Nanobody substitutions at the surface of the toxin HicA

The surface covered by this nanobody consisted of two helical stretches and the C-terminal tail of a bacterial addiction module toxin of the HicA family. Lysines and aspartates lay there among aliphatic side chains and a tyrosine. Structures and outcomes alike were computed, so each verdict reflects a predicted interface and not a measured affinity.

Target sequence: MTSRDLPSISGKDLIKLLTKDGWEDARKANHGRALKKKFGDGWKVTVIPDKSDSMPKGTLHEILGPKQTGIGRDGLLELIDKYDI

Starting nanobody: EVQLVESGGGLVQAGGSLRLSCAASGFTVDDNNIGWYRQAPGKQRVVVASIDLISRINYPDSVKGRFTISRDNAKNTVYLQMNSLKPEDTAVYYCAKIDKKGDILEYHWGQGTQVTVSS

Co-folded model of the target and the binder:
Amino acid sequence: MTSRDLPSISGKDLIKLLTKDGWEDARKANHGRALKKKFGDGWKVTVIPDKSDSMPKGTLHEILGPKQTGIGRDGLLELIDKYDI
Amino acid sequence: EVQLVESGGGLVQAGGSLRLSCAASGFTVDDNNIGWYRQAPGKQRVVVASIDLISRINYPDSVKGRFTISRDNAKNTVYLQMNSLKPEDTAVYYCAKIDKKGDILEYHWGQGTQVTVSS
Repeated sequence: MTSRDLPSISGKDLIKLLTKDGWEDARKANHGRALKKKFGDGWKVTVIPDKSDSMPKGTLHEILGPKQTGIGRDGLLELIDKYDI
Repeated sequence: EVQLVESGGGLVQAGGSLRLSCAASGFTVDDNNIGWYRQAPGKQRVVVASIDLISRINYPDSVKGRFTISRDNAKNTVYLQMNSLKPEDTAVYYCAKIDKKGDILEYHWGQGTQVTVSS
């Protein structure tokens, strides 16, 4: 997966999708909102810019990566398909 | 309880404009798929504008360039700006909250508002 293959999405819209998919909106952070979700024995945490403009693809790539959500490009596409029309 | 209440319909001459409002309660318009639909007498209800969960907007060719859907999150309201109206636009207009459940769409409809475009 490369950042050039990622769909365009704003941080505000990604927060909406993740929240519908069981991520908890934990608190305001310095540069966005912190979300967390339980996975097995642990928690995953991400910080997402709470802005309406399209996210830089590098930022989105890191959010989808193993250090944050871990859902990847395919996970994001599945998330969009699950809740969007 | 999910409720949608349309307003702003009426009688307008061809070439005129109307703005319809859809006041929502029981859900947030910003976090949901919303559509405007219309139904002329004896015809099926058809989509004329939609704004999806990730803010993508769609119009059928019959209204593209004339109709504009928008949201006002502070008022929890969705609008349909209708310009260059034609007699063919005469219908009852409905807004809907659209929930996707697998391959099936579930609709929550408002009561509708009549739009009549005279020649």

Numbering is sequential along each chain, with no antibody scheme, and residues belong to the binder unless assigned to the target.

At the start, Asp30 in CDR1 formed a salt bridge with target Lys16, and Asn33 hydrogen-bonded to the backbone of target Tyr83. In CDR2, Leu53 and Ile54 lay against the helices, while Asp52 and Arg56 both faced target Asp84. In CDR3, Lys100 reached target Asp81 and Asp84. Each round was made from, and compared with, the best design so far, called the parent.

1. Ile34Met with Leu105Phe was favored by the calculation and became the parent. In CDR3, Leu105 had only grazed target Ile85, whereas the larger phenylalanine packed against it. Position 34 in CDR1 made no steady contact either way. Elsewhere, Asn32 gained a hydrogen bond to target Lys20, and Lys100 lost its salt bridge to target Asp81. Better nonpolar packing was a plausible cause, although neither substitution was tested alone.

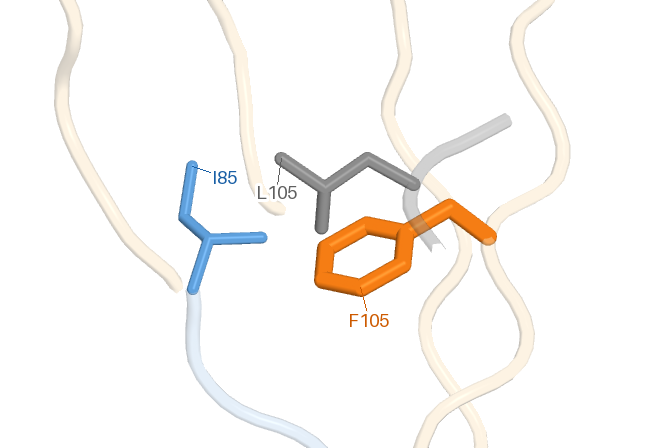
Leu105Phe beside target Ile85, with the old side chain gray, the new one orange and the target blue. Each close-up shows one of several predicted models, with close polar atoms joined by dashes; only those that persist from model to model count as bonds in the text.

2. Ile54Arg, Ser55Asn and Lys100Ile were predicted to be severely damaging, and no reliable complex emerged. Ile54 had rested on target Asp13, Leu17 and Asp84, while Lys100 had hydrogen-bonded to the backbone of target Asp81 and Asp84. Putting a charge beside the leucine while removing the lysine's amino group probably suited neither site.

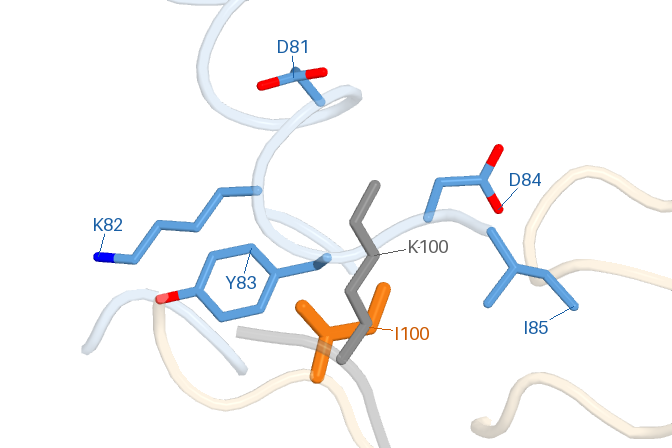
Lys100Ile overlaid on the parent's pose, with target Asp81 through Ile85.

3. Asp52Tyr, Ile54Phe and Ser55Tyr were strongly disfavored. All found partners: Tyr52 touched target Ile85, Phe54 added target Ile80 to the isoleucine's contacts, and Tyr55 hydrogen-bonded to target Lys16. However, Leu53 came away from target Lys16 and Leu17, suggesting that the bulky rings had unseated it.

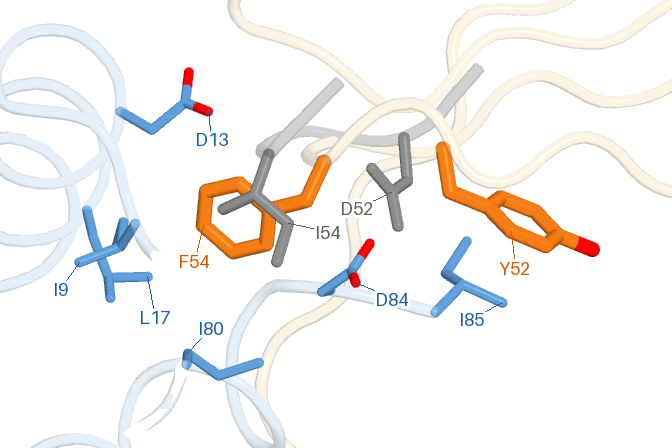
Ile54Phe and Asp52Tyr near target Asp13, Leu17, Ile80, Asp84 and Ile85.

4. Asp52Asn with Arg56Tyr was disfavored by the calculation. Asn52 replaced a like-charge approach to target Asp84 with a hydrogen bond. Tyr56, though, gave up the salt bridge to that aspartate and turned to target Ser8, and Leu53 lost its backbone bond to target Asp84. These losses may have outweighed any relief of repulsion.

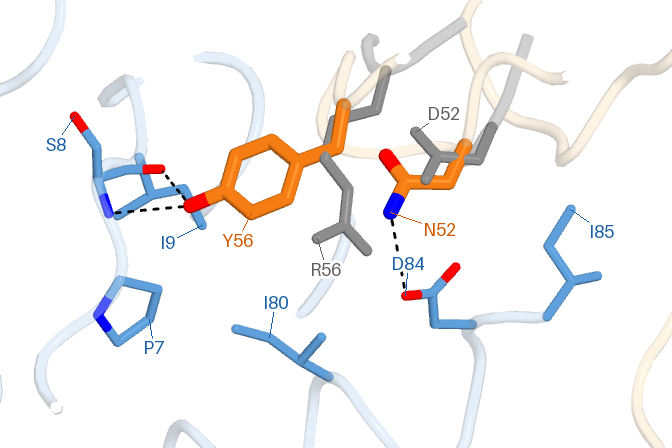
Asp52Asn and Arg56Tyr near target Ser8, Asp84 and Ile85.

5. Leu53Asp with Arg56Lys was heavily disfavored, leaving the binding geometry uncertain. Leu53 had nestled among target Lys16, Leu17, Lys20 and Tyr83. Lysines can look like partners for an acid, but here their hydrocarbon stems probably lined a nonpolar site. Lys56 retained the charge of the arginine, though not its forked hydrogen-bonding group.

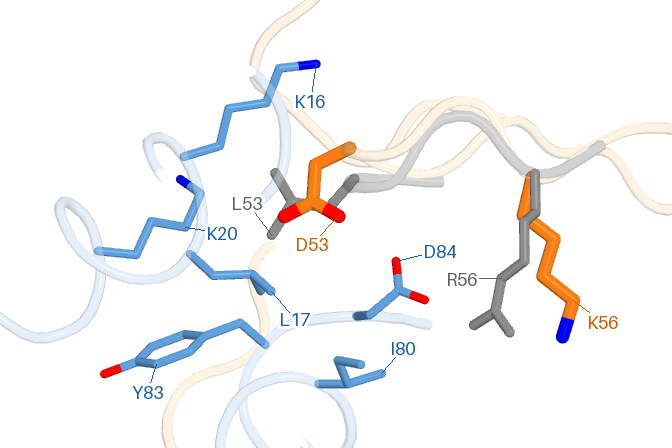
Leu53Asp and Arg56Lys on the parent's pose, with target Lys16, Leu17, Lys20, Tyr83 and Asp84.

6. Lys100Arg with Gly102Phe was predicted to be damaging. In CDR3, Arg100 kept the lysine's hydrogen bonds and added a salt bridge to target Asp81, but no longer touched target Ile85. Phe102 preserved the backbone bond to target Lys82 and leaned on target Glu78 and Lys82. The contacts did not readily explain the decline.

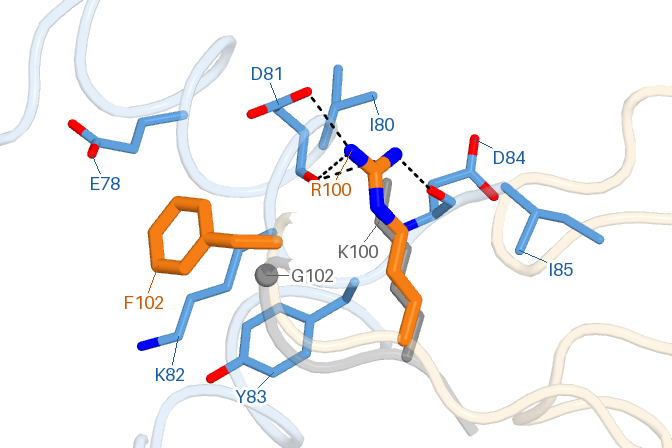
Lys100Arg and Gly102Phe near target Glu78, Asp81, Lys82 and Asp84.

7. Asn33Trp with Leu53Tyr was strongly disfavored, and the nanobody could not be placed with confidence. Asn33 had bonded to the backbone of target Tyr83 and touched target Ile85. Large rings there and at the Leu53 site may have prevented a close approach.

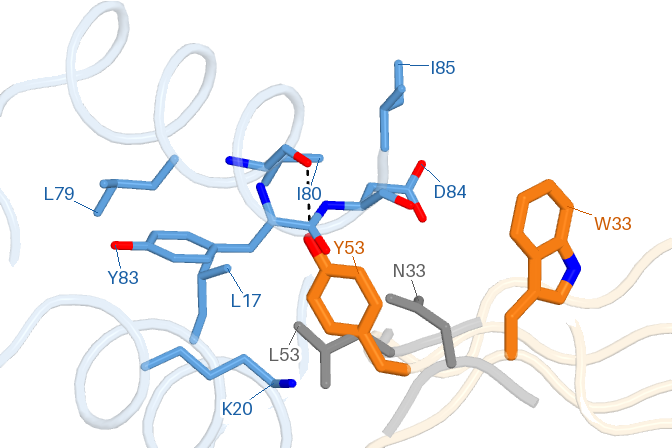
Leu53Tyr and Asn33Trp near target Leu17, Lys20, Tyr83 and Ile85.

8. Asn33Trp, Asp52Met and Leu53Trp were predicted to be very damaging, with no dependable pose. Methionine removed the negative charge beside target Asp84, but tryptophans replaced both a small amide and the leucine around target Tyr83. Crowding was again a reasonable inference.

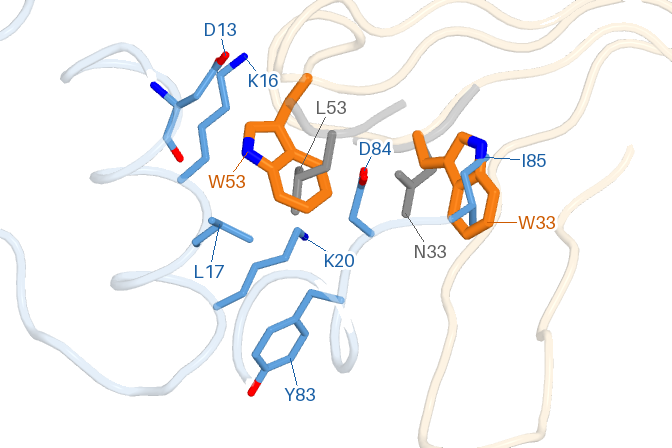
Leu53Trp and Asn33Trp on the parent's pose, with target Leu17, Lys20, Tyr83 and Ile85.

9. Leu53Glu with Ile54Val was sharply disfavored and gave no trustworthy arrangement. Both original side chains had covered target Leu17. Glutamate brought a charge that would be costly to bury, and valine offered less surface, so the pair probably weakened the nonpolar center of the interface.

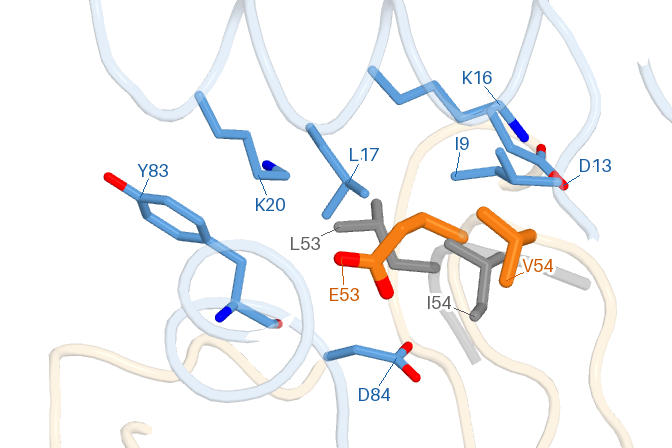
Leu53Glu and Ile54Val on the parent's pose, with target Asp13, Leu17, Lys20 and Tyr83.

10. Ile54His with Arg56Asn was predicted to be severely damaging, and the complex was left undefined. A polar ring replaced the isoleucine on target Leu17, while the short, neutral asparagine could not reproduce the salt bridge to target Asp84. Either could have been responsible.

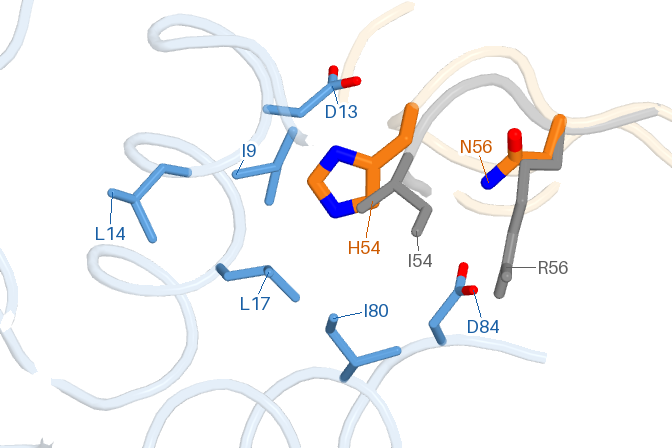
Ile54His and Arg56Asn on the parent's pose, with target Asp13, Leu17, Ile80 and Asp84.

11. Asn32Arg with Phe105Tyr was strongly disfavored, yielding no reliable geometry. Asn32 in CDR1 had hydrogen-bonded to target Lys20, which an arginine might repel. Tyrosine also added a polar hydroxyl to the ring that had covered target Ile85.

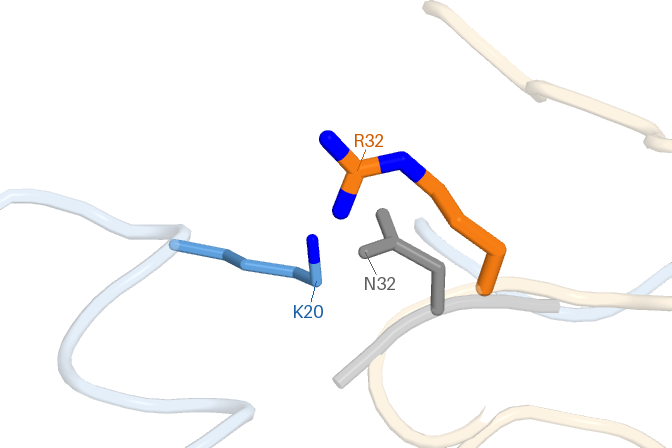
Asn32Arg beside target Lys20.

12. Ser50Trp, Leu53Arg and Arg56Tyr were predicted to be highly damaging, without a credible pose. Ser50 in CDR2 had only brushed target Ile85. Likely liabilities included the added bulk there, a positive charge between target Lys16 and Lys20, and the loss of the salt bridge to target Asp84.

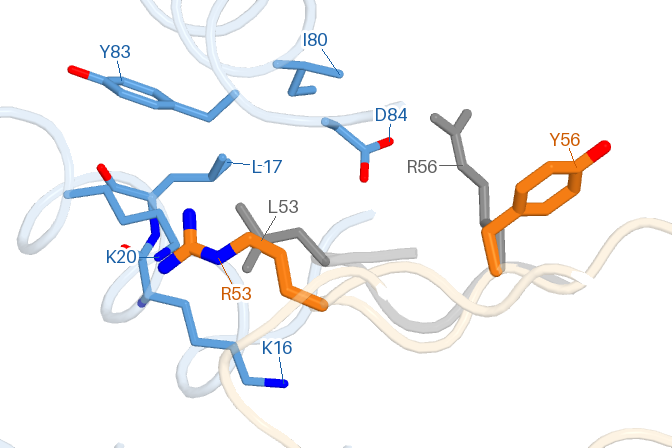
Leu53Arg and Arg56Tyr on the parent's pose, with target Lys16, Leu17, Lys20 and Asp84.

13. Asp31Gln with Ser55Arg was heavily disfavored, and placement became uncertain. Asp31 had lightly touched target Lys16 and Lys20, and Ser55 had skimmed target Asp13 and Lys16. Such faint contacts explained little, although both substitutions made the binder more positive near those lysines.

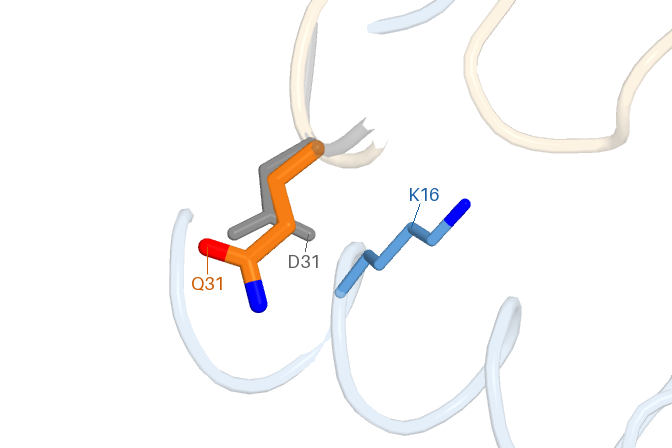
Asp31Gln on the parent's pose, beside target Lys16.

14. Ser55Asn with Lys100His was predicted to be very damaging and produced no convincing complex. Ser55 had been peripheral, but Lys100 had stretched along target Lys82, Tyr83 and Ile85 while bonding to the target backbone. Histidine, shorter and mostly uncharged, probably could not do the same.

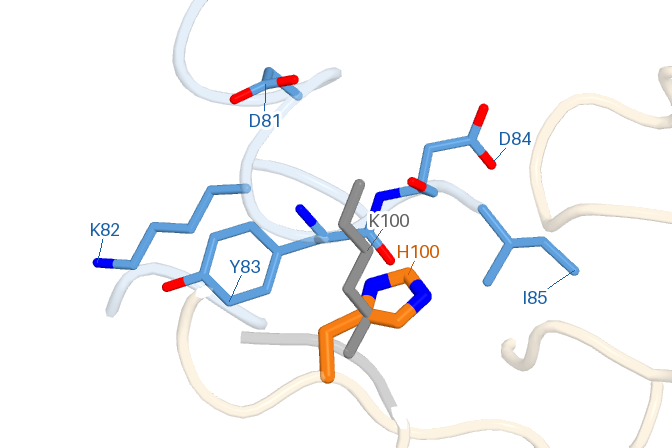
Lys100His on the parent's pose, with target Asp81 through Ile85.

15. Leu53Phe with Lys100Arg was predicted to be advantageous and became the parent. Phe53 kept the leucine's packing partners, while its backbone hydrogen bond moved from target Asp84 to target Lys16. Arg100 engaged only target Asp84. Nearby, Ile54 and Arg56 reached target Ile80, and Ser55 bonded to target Asp13, although Asn32 and Asn33 lost hydrogen bonds. A resettled CDR2 may have compensated, but the substitutions could not be credited separately.

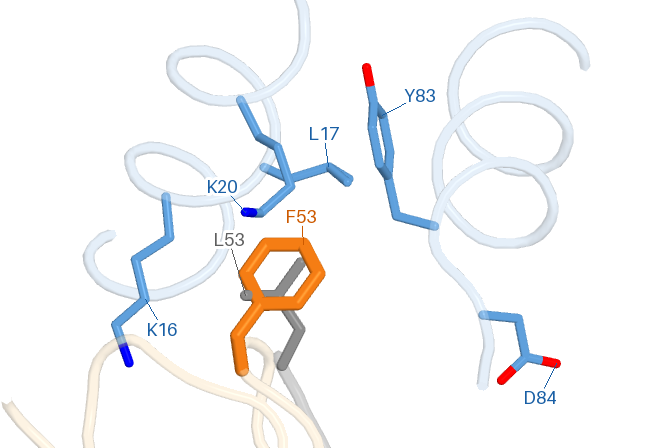
Leu53Phe among target Lys16, Leu17, Lys20, Tyr83 and Asp84.

16. Ile54His with Arg56Ser was strongly disfavored, leaving no dependable model of the complex. In this parent both original residues had touched target Ile80, and Arg56 had still paired with target Asp84. As in round 10, the variant probably sacrificed nonpolar packing and charge pairing together.

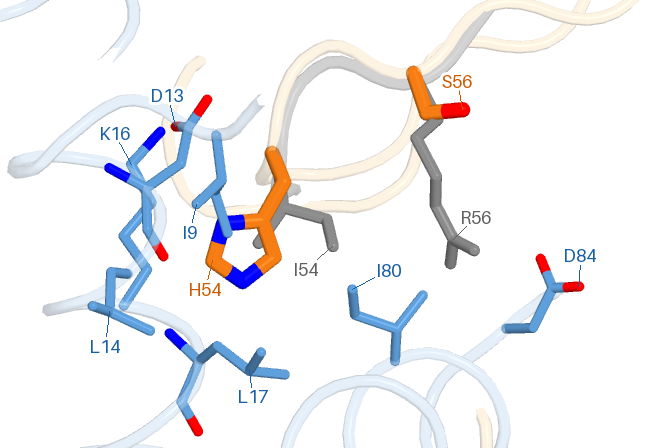
Ile54His and Arg56Ser on the parent's pose, with target Asp13, Leu17, Ile80 and Asp84.

17. Phe53Leu with Lys101Glu was predicted to be severely damaging. Leu53 lost contact with target Lys16 but regained the backbone bond to target Asp84. In CDR3, Glu101 touched target Lys82, where Lys101 had made no steady contact. These modest shifts did not explain so large a decline, though the charge reversal may have been unfavorable near the target's acidic tail.

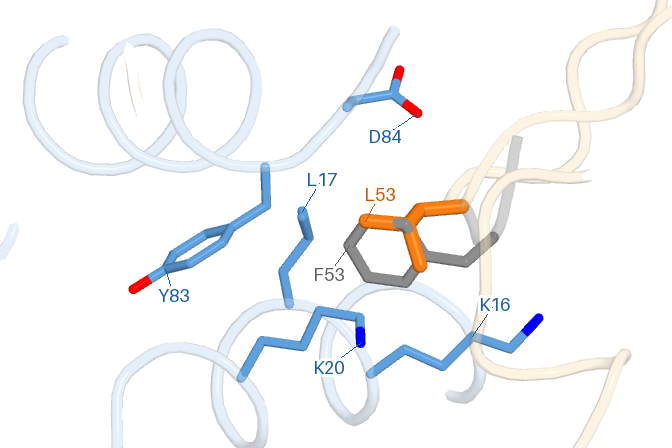
Phe53Leu among target Lys16, Leu17, Lys20, Tyr83 and Asp84.

18. Phe53Tyr with Arg100Leu was sharply disfavored, and no pose could be trusted. Tyrosine added a hydroxyl to the ring that had lain against target Leu17 and Tyr83, while leucine lacked a side-chain donor for the backbone of target Asp84. Each was a plausible mismatch in polarity.

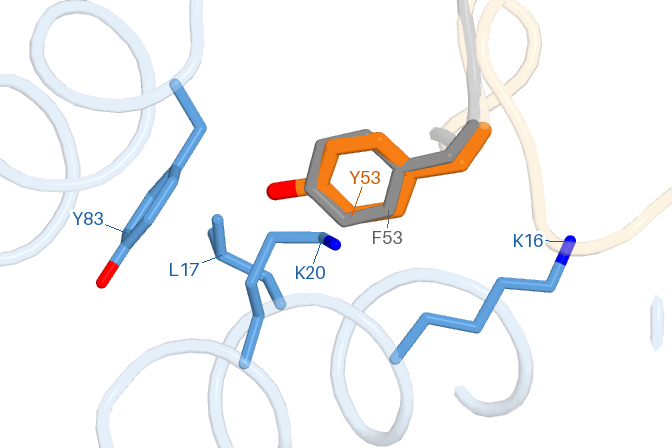
Phe53Tyr on the parent's pose, with target Lys16, Leu17, Lys20 and Tyr83.

19. Asp52Ser, Phe53Leu and Arg100Lys were favored by the calculation and were kept. Ser52 hydrogen-bonded to target Asp84, where two acids had faced each other. Leu53 made backbone bonds to target Lys16 and Asp84, and Lys100 recovered its broad contact, although Phe105 no longer packed against target Ile85. Because positions 53 and 100 had reverted, this design differed from that of round 1 only by Asp52Ser. Its predicted advantage over that design therefore belonged to the serine, probably through exchanging repulsion for a hydrogen bond while Arg56, unlike in round 4, kept its salt bridge.

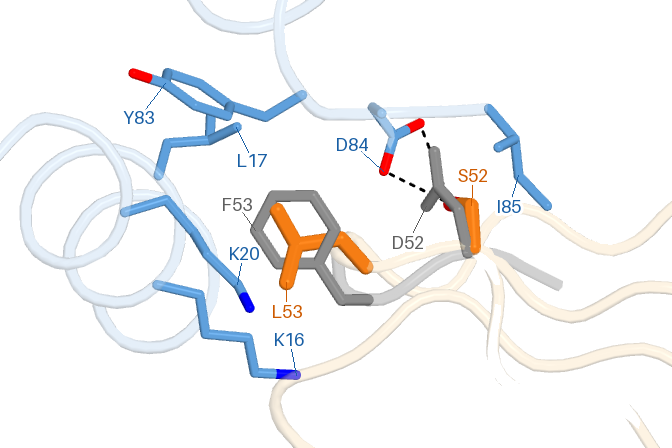
Phe53Leu and Asp52Ser with target Lys16, Leu17, Lys20, Tyr83, Asp84 and Ile85.

The design from round 19 was the best overall. It carried Ile34Met, Asp52Ser and Leu105Phe, was strongly favored over the start, and had a confidently predicted interface.

Final nanobody: EVQLVESGGGLVQAGGSLRLSCAASGFTVDDNNMGWYRQAPGKQRVVVASISLISRINYPDSVKGRFTISRDNAKNTVYLQMNSLKPEDTAVYYCAKIDKKGDIFEYHWGQGTQVTVSS

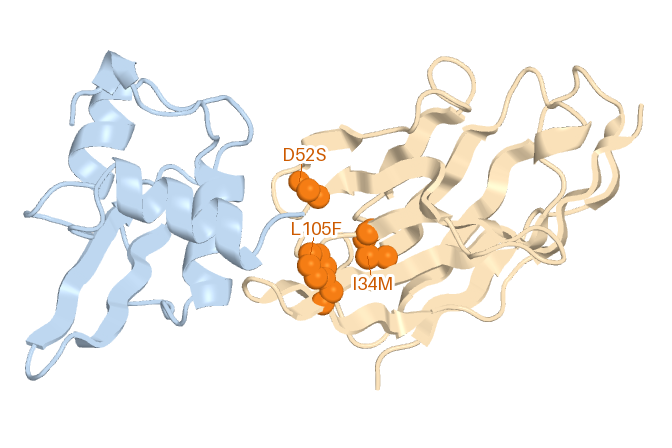
The final complex, with the target pale blue, the binder pale orange and the side chains that differ from the start as orange spheres.

The predictions favored a binder centered on CDR2, with nonpolar side chains against the target helices: leucine or phenylalanine at 53, depending on the accompanying residues, and isoleucine at 54. Target Asp84 was best met by a small, neutral hydrogen-bonding serine at 52 together with arginine at 56. Position 100 suited a long, positive donor able to reach the target backbone, lysine in the best design. Asp30, Asn32 and Asn33 supplied polar contacts to target Lys16, Lys20 and the C-terminal backbone, while Met34 and Phe105 were supported only as a pair.

The calculations argued against charged residues, tyrosine or tryptophan at 53, polar replacements at 54, loss of Arg56, shorter or nonpolar residues at 100, bulk at 33, and extra positive charge facing target Lys16 and Lys20. These warnings came from combined substitutions, so they apply more firmly to the combinations than to any single residue.